Mutational analysis of a nanobody designed against lipoprotein LppV

The target is lipoprotein LppV from Mycobacteriaceae.

Target sequence: MTTTRALAALLATAALVIAGCNGGGGADGASGAGQDKPESPITNEDVPAMDIADLPDIEATRAQMIDLIERVRGEVSRLVPASAPWEWRREESRAGCERNGRQGVALYFAKLTSPHSFTDQEWNLALPAVQRLAAEAGLTSDTAMQNSAGAHDVRFTSDDGRELMFGSIEASLITGTIACRLSPGDKTP

Starting nanobody, numbered sequentially along the chain: QVQLQESGGGLVQPGGSLRLSCAASGFFFWLYDMRWYRQAPGEEREFVAFIDENGIITNYADSVKGRFTISRDNGKNTLYLQMNSLKPEDTAVYFCVAQDDSGTLSWGQGTQVTVSS

Co-folded model of the target and the binder:
């Protein structure tokens, strides 16, 4: 009993538009390389681009990212009041990793969610503000993973392995990840 | 709406390998635990593998442990199943399955895997 089938048909039409998302052709794996879409920083062997011993440790980086996520929530709530309140769901997770011959920790944030589905007008208002906040925090690369009527998913990344994720489909999401960093005890010279 | 599209099935000889993919759209893949199930002709659907929303926690059916590896790439909204050392009893339709917070399962249409000499 889903009267939102017209929306499902719209999603199918958006899939046709996704052919343009191929950025000149192939779906993922078009050349069999698996490199036609940017990887998450956690799975990308080239990120962080610098020695993790020279980066803030996992706890300092976590604090930076929580501040960014909260600033995004505040600004999006101001621009799109219907999106408030936002609620943290799921749990923060950590995984062991290795980088530059060093053992470290990668982190997946809990998911900050809103039940509000942004209209395209609301999205077009919010996205530039989120982009500005991400850029101010050093997350200067952005990629639209989905960008069709009613379905938006954008990732902001930095060369040091931080990722902010902002999206709206049937609900809305702010979250992020941190690629491999040292634990605080391991950072001490 | 949850949309799941499997690919990578086919015919393979015993001892061979195959990699299944499942492209996800219409939902936030990052919020969902994912599973593979399979169904042989005349049999009930059988659990194969589980992976949590971040790709950290995995579980496998005893019949596939050590031979199959589930993985996901949340940056590409894609779920994978690497199948090695394939046996005739692995012949089945393989389904990509997404589980939401309420425990509700959403199923793909399936991809056929046939292991035969």

All structures and binding changes described here are computed predictions, not measurements.

1. The first variant, N54L+I56V, alters CDR2. Binder N54 hydrogen-bonds to target S93 and K111 and rests against Y108, while binder I56 contacts target A95 and Y108. The variant is predicted to bind far more weakly than its parent, the starting design, which is retained. No reliable pose emerges. Losing the asparagine's polar amide may contribute, but the two mutations cannot be separated.

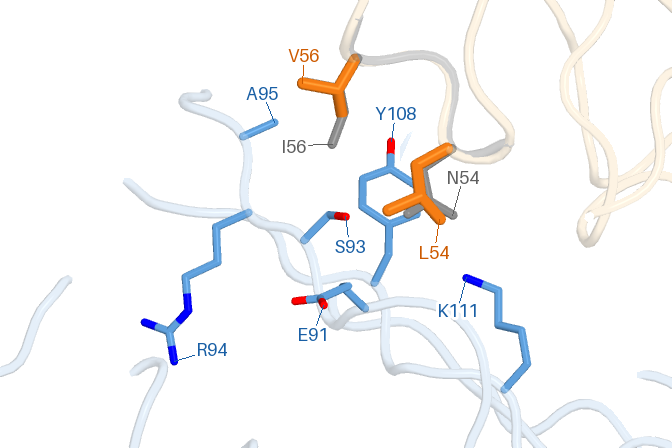
N54L+I56V laid onto the parent's pose near target S93, A95, Y108 and K111, with old side chains gray, new ones orange and target residues blue. Here and below, any dashes link polar atoms that lie close in one sampled model; a bond that most other predictions lack is treated as absent in the text.

2. I56L changes only the CDR2 residue lying against target A95 and Y108. Relative to the parent, computed binding is about equivalent, and the mutation is not kept. Leucine preserves both contacts, suggesting that this patch accepts either isomer. Elsewhere, binder G26 gains a backbone hydrogen bond to target Q146, and binder F28 reaches target D153.

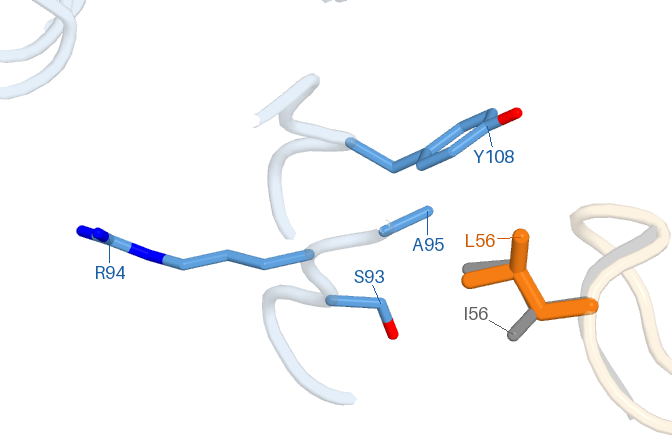
I56L beside target A95 and Y108.

3. E53W replaces a CDR2 glutamate that forms salt bridges with target R90 and K111. Given this mutation, the model expects diminished binding, and the parent stands. Tryptophan lies against target R90, Y108 and K111, but the salt bridges disappear, the pose shifts and binder N54 loses its hydrogen bond to target K111. This basic patch probably prefers a polar partner to a bulky ring.

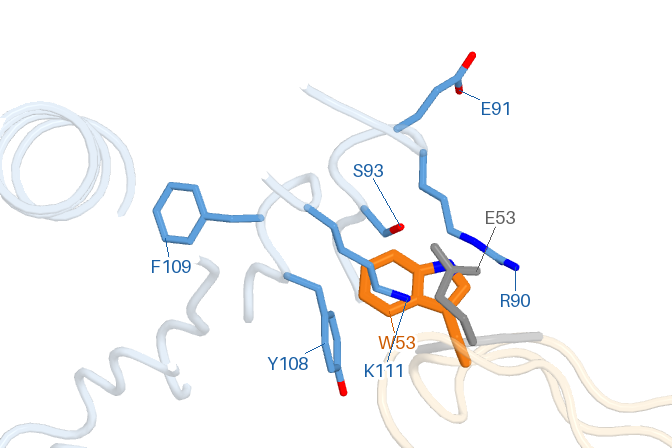
E53W with target R90, Y108 and K111.

4. F27Y+L31R alters CDR1. Binder F27 only grazes target Q146, I169 and E170, while binder L31 contacts target K111 and T113 and hydrogen-bonds through its backbone to R90. The variant is expected to bind more weakly than the parent and is dropped. In a shifted pose, the tyrosine stays peripheral, and the arginine keeps the backbone bond but trades its packing for a salt bridge to target E170. A long cation may sit poorly near target R90 and K111, although neither mutation is tested alone.

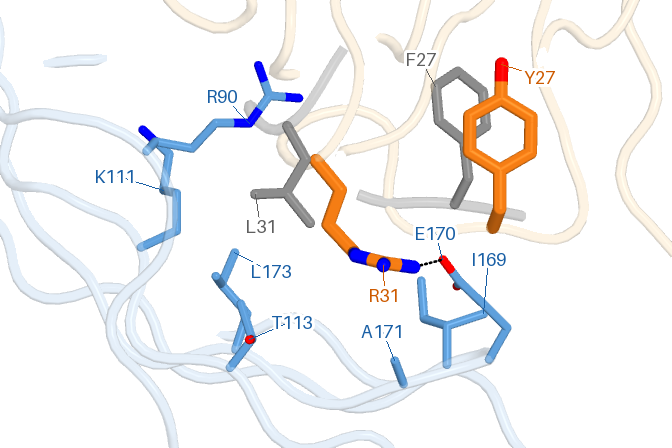
F27Y+L31R with target R90, K111, I169 and E170.

5. N54F+G103Y replaces the asparagine bonded to target S93 and K111, along with a CDR3 glycine that has no consistent target contact. Against the parent, predicted binding is far worse, and neither mutation is kept. The model cannot place the binder with confidence. As in variant 1, a hydrophobic residue at binder position 54 is a plausible but unisolated cause.

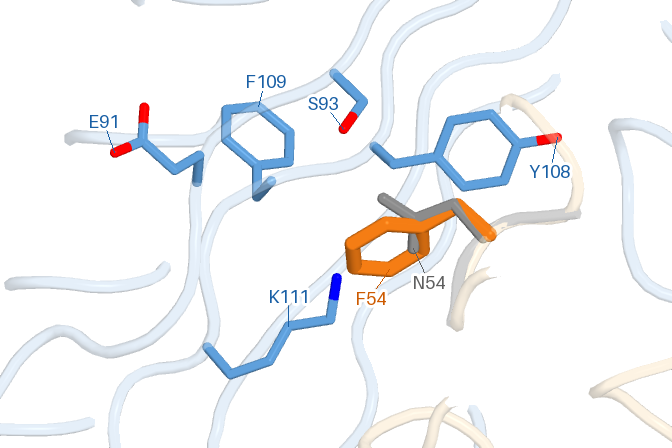
N54F laid onto the parent's pose near target S93, Y108 and K111.

6. L31P substitutes the CDR1 leucine that touches target K111 and T113 and bonds to R90. With proline here, the model expects reduced binding, so leucine stays. The backbone bond survives, but the pose shifts, proline leans on target L173 instead, and binder E53 stops packing against target R90. Proline's rigid backbone may draw the loop away from target K111.

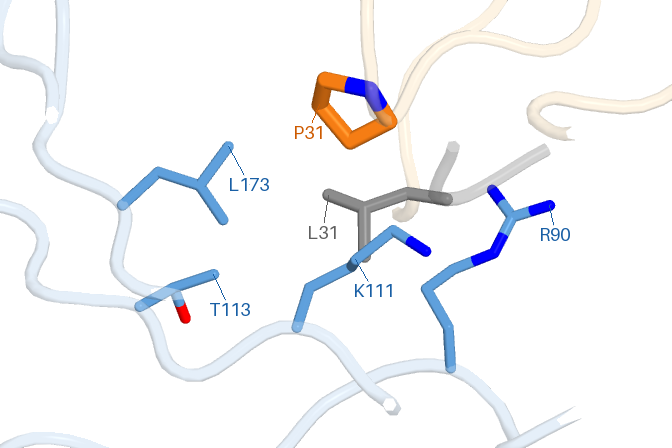
L31P among target R90, K111, T113 and L173.

7. W30Y exchanges the CDR1 tryptophan resting on target R155, M165 and T175. The variant is predicted to bind more strongly than the parent and becomes the new parent. The binder adopts a different pose, in which tyrosine contacts target D153, M165 and L173 and hydrogen-bonds to D153. The smaller ring probably suits this mixed surface because it combines hydrophobic packing with a hydroxyl for the carboxylate.

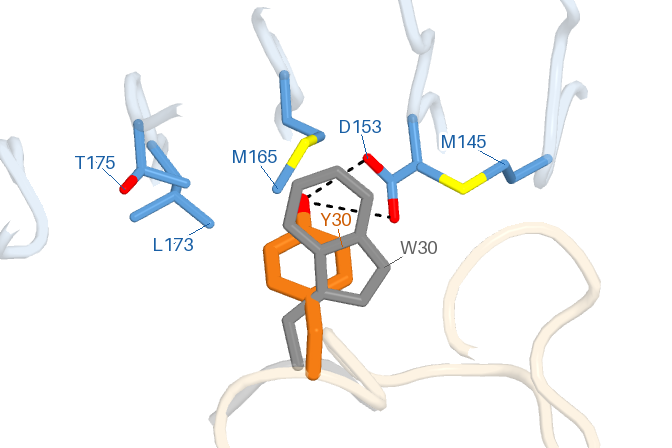
W30Y, with the earlier binder laid onto the new pose, near target D153, M165 and L173.

8. Y30K replaces that tyrosine, the partner of target D153, M165 and L173. Compared with the W30Y parent, computed binding is far worse, and tyrosine is retained. No dependable pose is found. Lysine could in principle pair with target D153, but it probably cannot replace a ring against the hydrophobic residues.

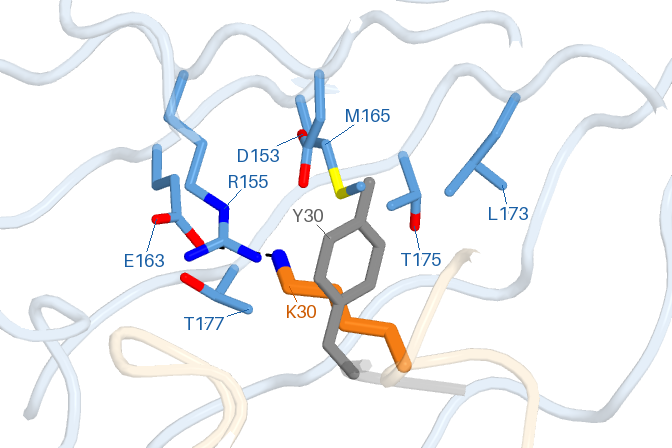
Y30K with target D153, R155, M165 and L173.

9. F28Y+E53F changes both CDR1 and CDR2. Binder F28 nestles against target D153, G167, S168, I169, A171 and L173, and binder E53 forms a salt bridge with target R90. Given both mutations, the model expects greatly diminished binding, and the parent stands. In a shifted pose, the tyrosine hydrogen-bonds to the target backbone at G167, S168, I169 and A171, while the phenylalanine merely rests on target R90. The new bonds may not repay the cost of burying a hydroxyl, or the fault may lie with another ring at binder position 53.

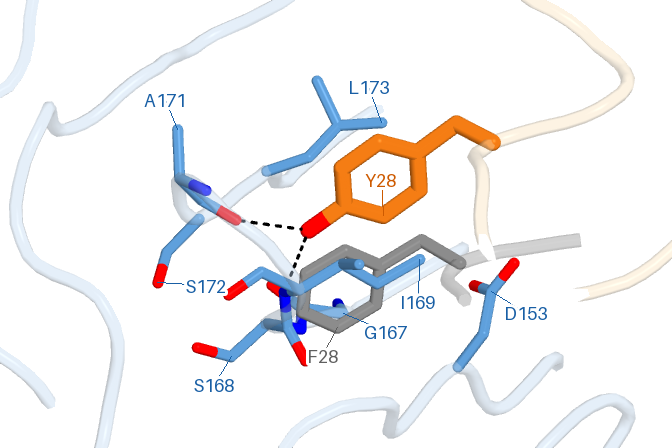
F28Y with target G167, S168, I169 and A171.

10. Y30K+N54R replaces the tyrosine bonded to target D153 and the asparagine that now bonds to target S93 and touches Y108. The variant is expected to bind far more weakly than the parent and is discarded. Its placement on the target is uncertain. Y30K alone produces a similar loss, so little can be inferred about the arginine, except that it offers no rescue.

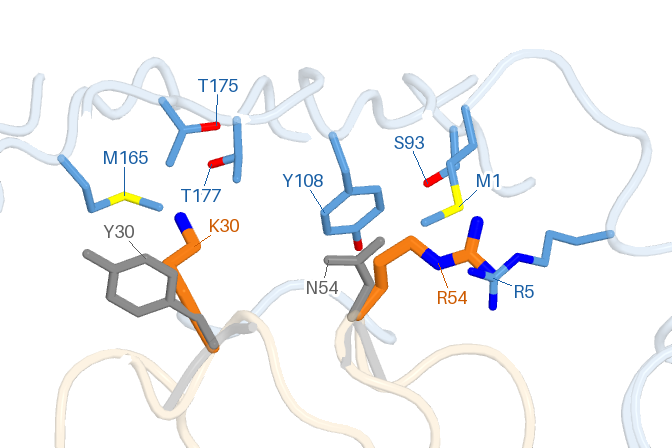
Y30K+N54R laid onto the parent's pose near target S93, Y108, M165 and T175.

11. R35I+G55M alters a CDR1 arginine with no persistent target contact and a CDR2 glycine that only brushes target P41. Relative to the parent, modelled binding is worse, and both mutations are dropped. The pose shifts, the isoleucine makes no stable contact, and the methionine just reaches target Y108. Binder Y30 and D101 gain contacts with target M145 and R5, respectively. The contacts do not explain the decline.

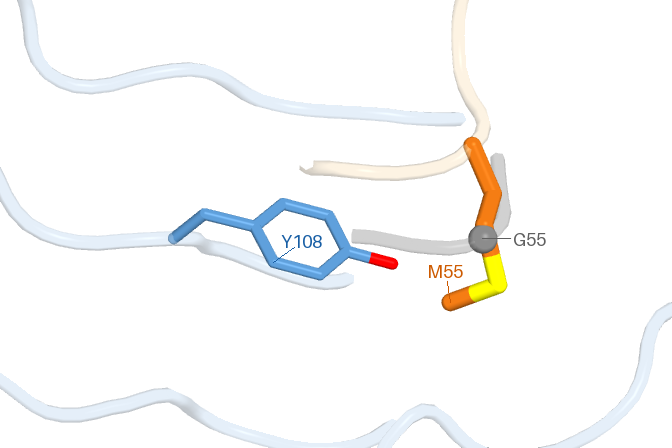
G55M beside target Y108.

12. E53Q removes the charge from the CDR2 residue paired with target R90. Given this mutation, the model expects essentially unaltered binding, and the parent keeps glutamate. The pose shifts, a hydrogen bond to target R90 replaces the salt bridge, and binder Y30 reaches target M145. A polar partner for the arginine thus appears sufficient, even without a negative charge.

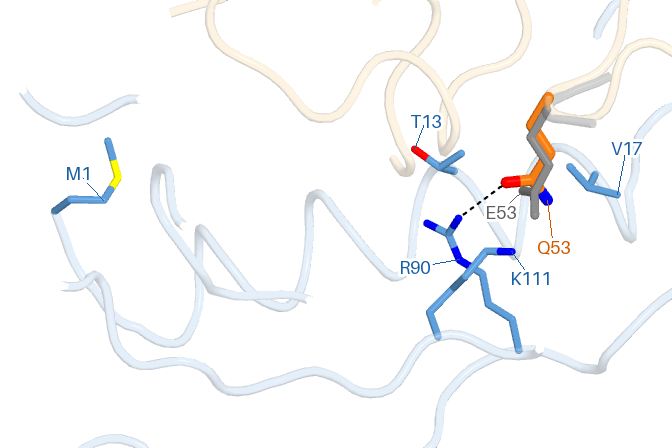
E53Q with target R90 and K111.

13. Y30G+N54S removes the ring lying on target D153, M165 and L173 and shortens the residue contacting target S93 and Y108. The variant is predicted to bind more weakly than the parent and is not kept. In a different pose, the glycine and serine only skim target K111 and S93, respectively. Both are probably too small to maintain the packing, though their separate effects are unknown.

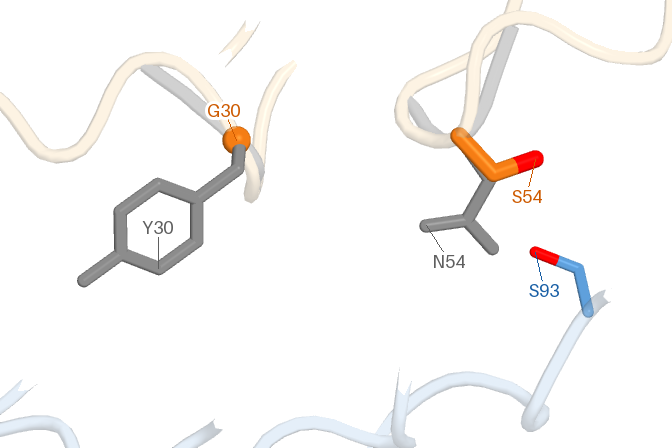
Y30G+N54S, with the parent laid onto the new pose, near target S93.

14. L31A+I56L trims the CDR1 leucine now touching target R90, K111 and L173, and swaps the CDR2 isoleucine on target A95 and Y108. Against the parent, computed binding is better, and this variant becomes the parent. Alanine keeps the backbone bond to target R90 and the contact with K111, and the new leucine preserves both CDR2 contacts. The pose shifts, and binder D33 gains a salt bridge to target R90, perhaps because alanine lets the loop settle closer. I56L was neutral in variant 2, which points toward L31A, but that comparison used a different parent.

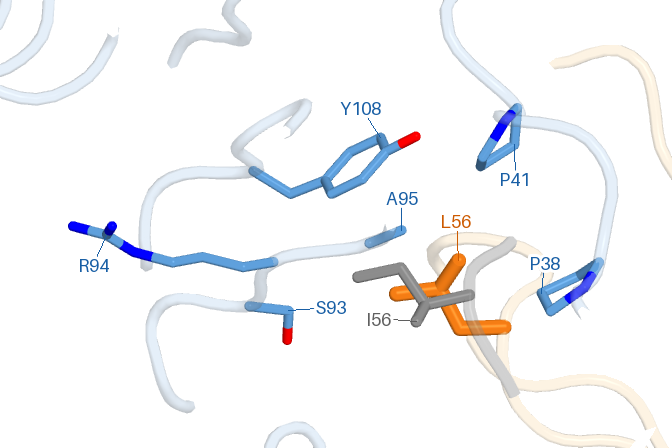
I56L with target S93, R94, A95 and Y108.

15. G26S+F28Y alters CDR1, where the backbone of binder G26 bonds to target Q146 and binder F28 fits against target D153, G167 to I169 and A171 to L173. Given these mutations, the model expects greatly reduced binding, and the parent is retained. The pose shifts, serine loses the backbone bond, tyrosine keeps only target A171 and L173, and binder A31 no longer packs against target K111. Both variants containing F28Y decline sharply, suggesting that the hydroxyl is unwelcome, although neither isolates it.

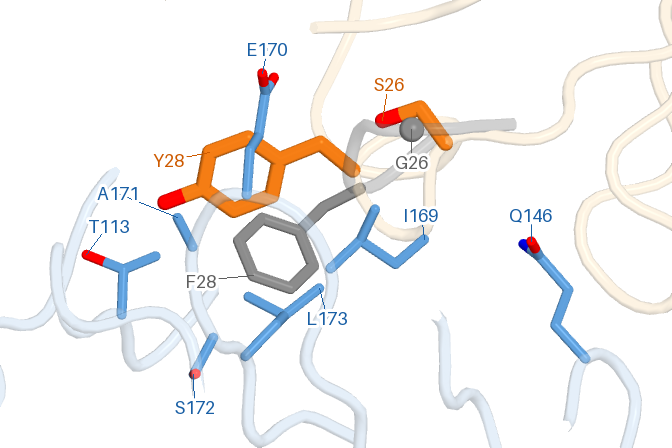
G26S+F28Y, with the parent laid onto the new pose, near target Q146, I169, A171 and L173.

The best design is variant 14, which carries W30Y+L31A+I56L. It is predicted to bind far better than the starting nanobody, and its interface is modelled with confidence.

Final sequence: QVQLQESGGGLVQPGGSLRLSCAASGFFFYAYDMRWYRQAPGEEREFVAFIDENGLITNYADSVKGRFTISRDNGKNTLYLQMNSLKPEDTAVYFCVAQDDSGTLSWGQGTQVTVSS

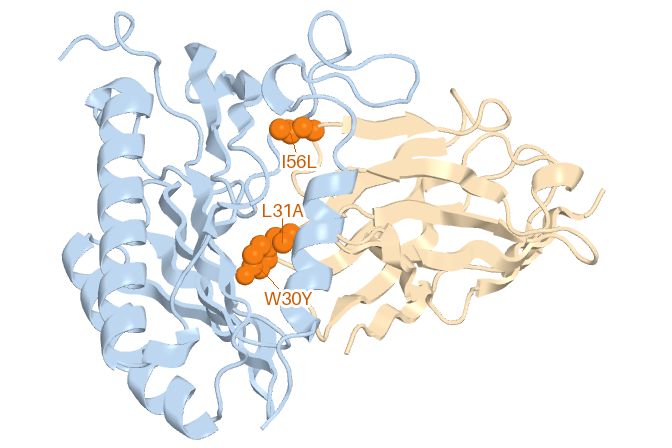
The final complex, with the target pale blue, the binder pale orange and the side chains changed by W30Y+L31A+I56L as orange spheres.

The predictions favor an interface carried by CDR1 and CDR2. In CDR1, they favor phenylalanine at position 28, against the target segment from G167 to L173, and tyrosine at 30, which bonds to target D153 and covers M165, L173 and T175. Alanine suffices at binder position 31, whose backbone joins binder D33 in holding target R90. The backbones of binder G26 and F27 engage target Q146.

In CDR2, the predictions favor glutamate or glutamine at 53, facing target R90, and leucine or isoleucine at 56, against target A95 and Y108. Asparagine remains the safest choice at 54, although in the final model it only rests on target Y108 and it is never replaced alone.

Single mutations argue against lysine at binder position 30, proline at 31 and tryptophan at 53. Paired mutations argue, less firmly, against tyrosine at 28, arginine at 31 and hydrophobic residues at 54. Added contacts alone do not ensure better predicted binding, so preserving the aromatic packing and the polar partners of target R90 appears to come first.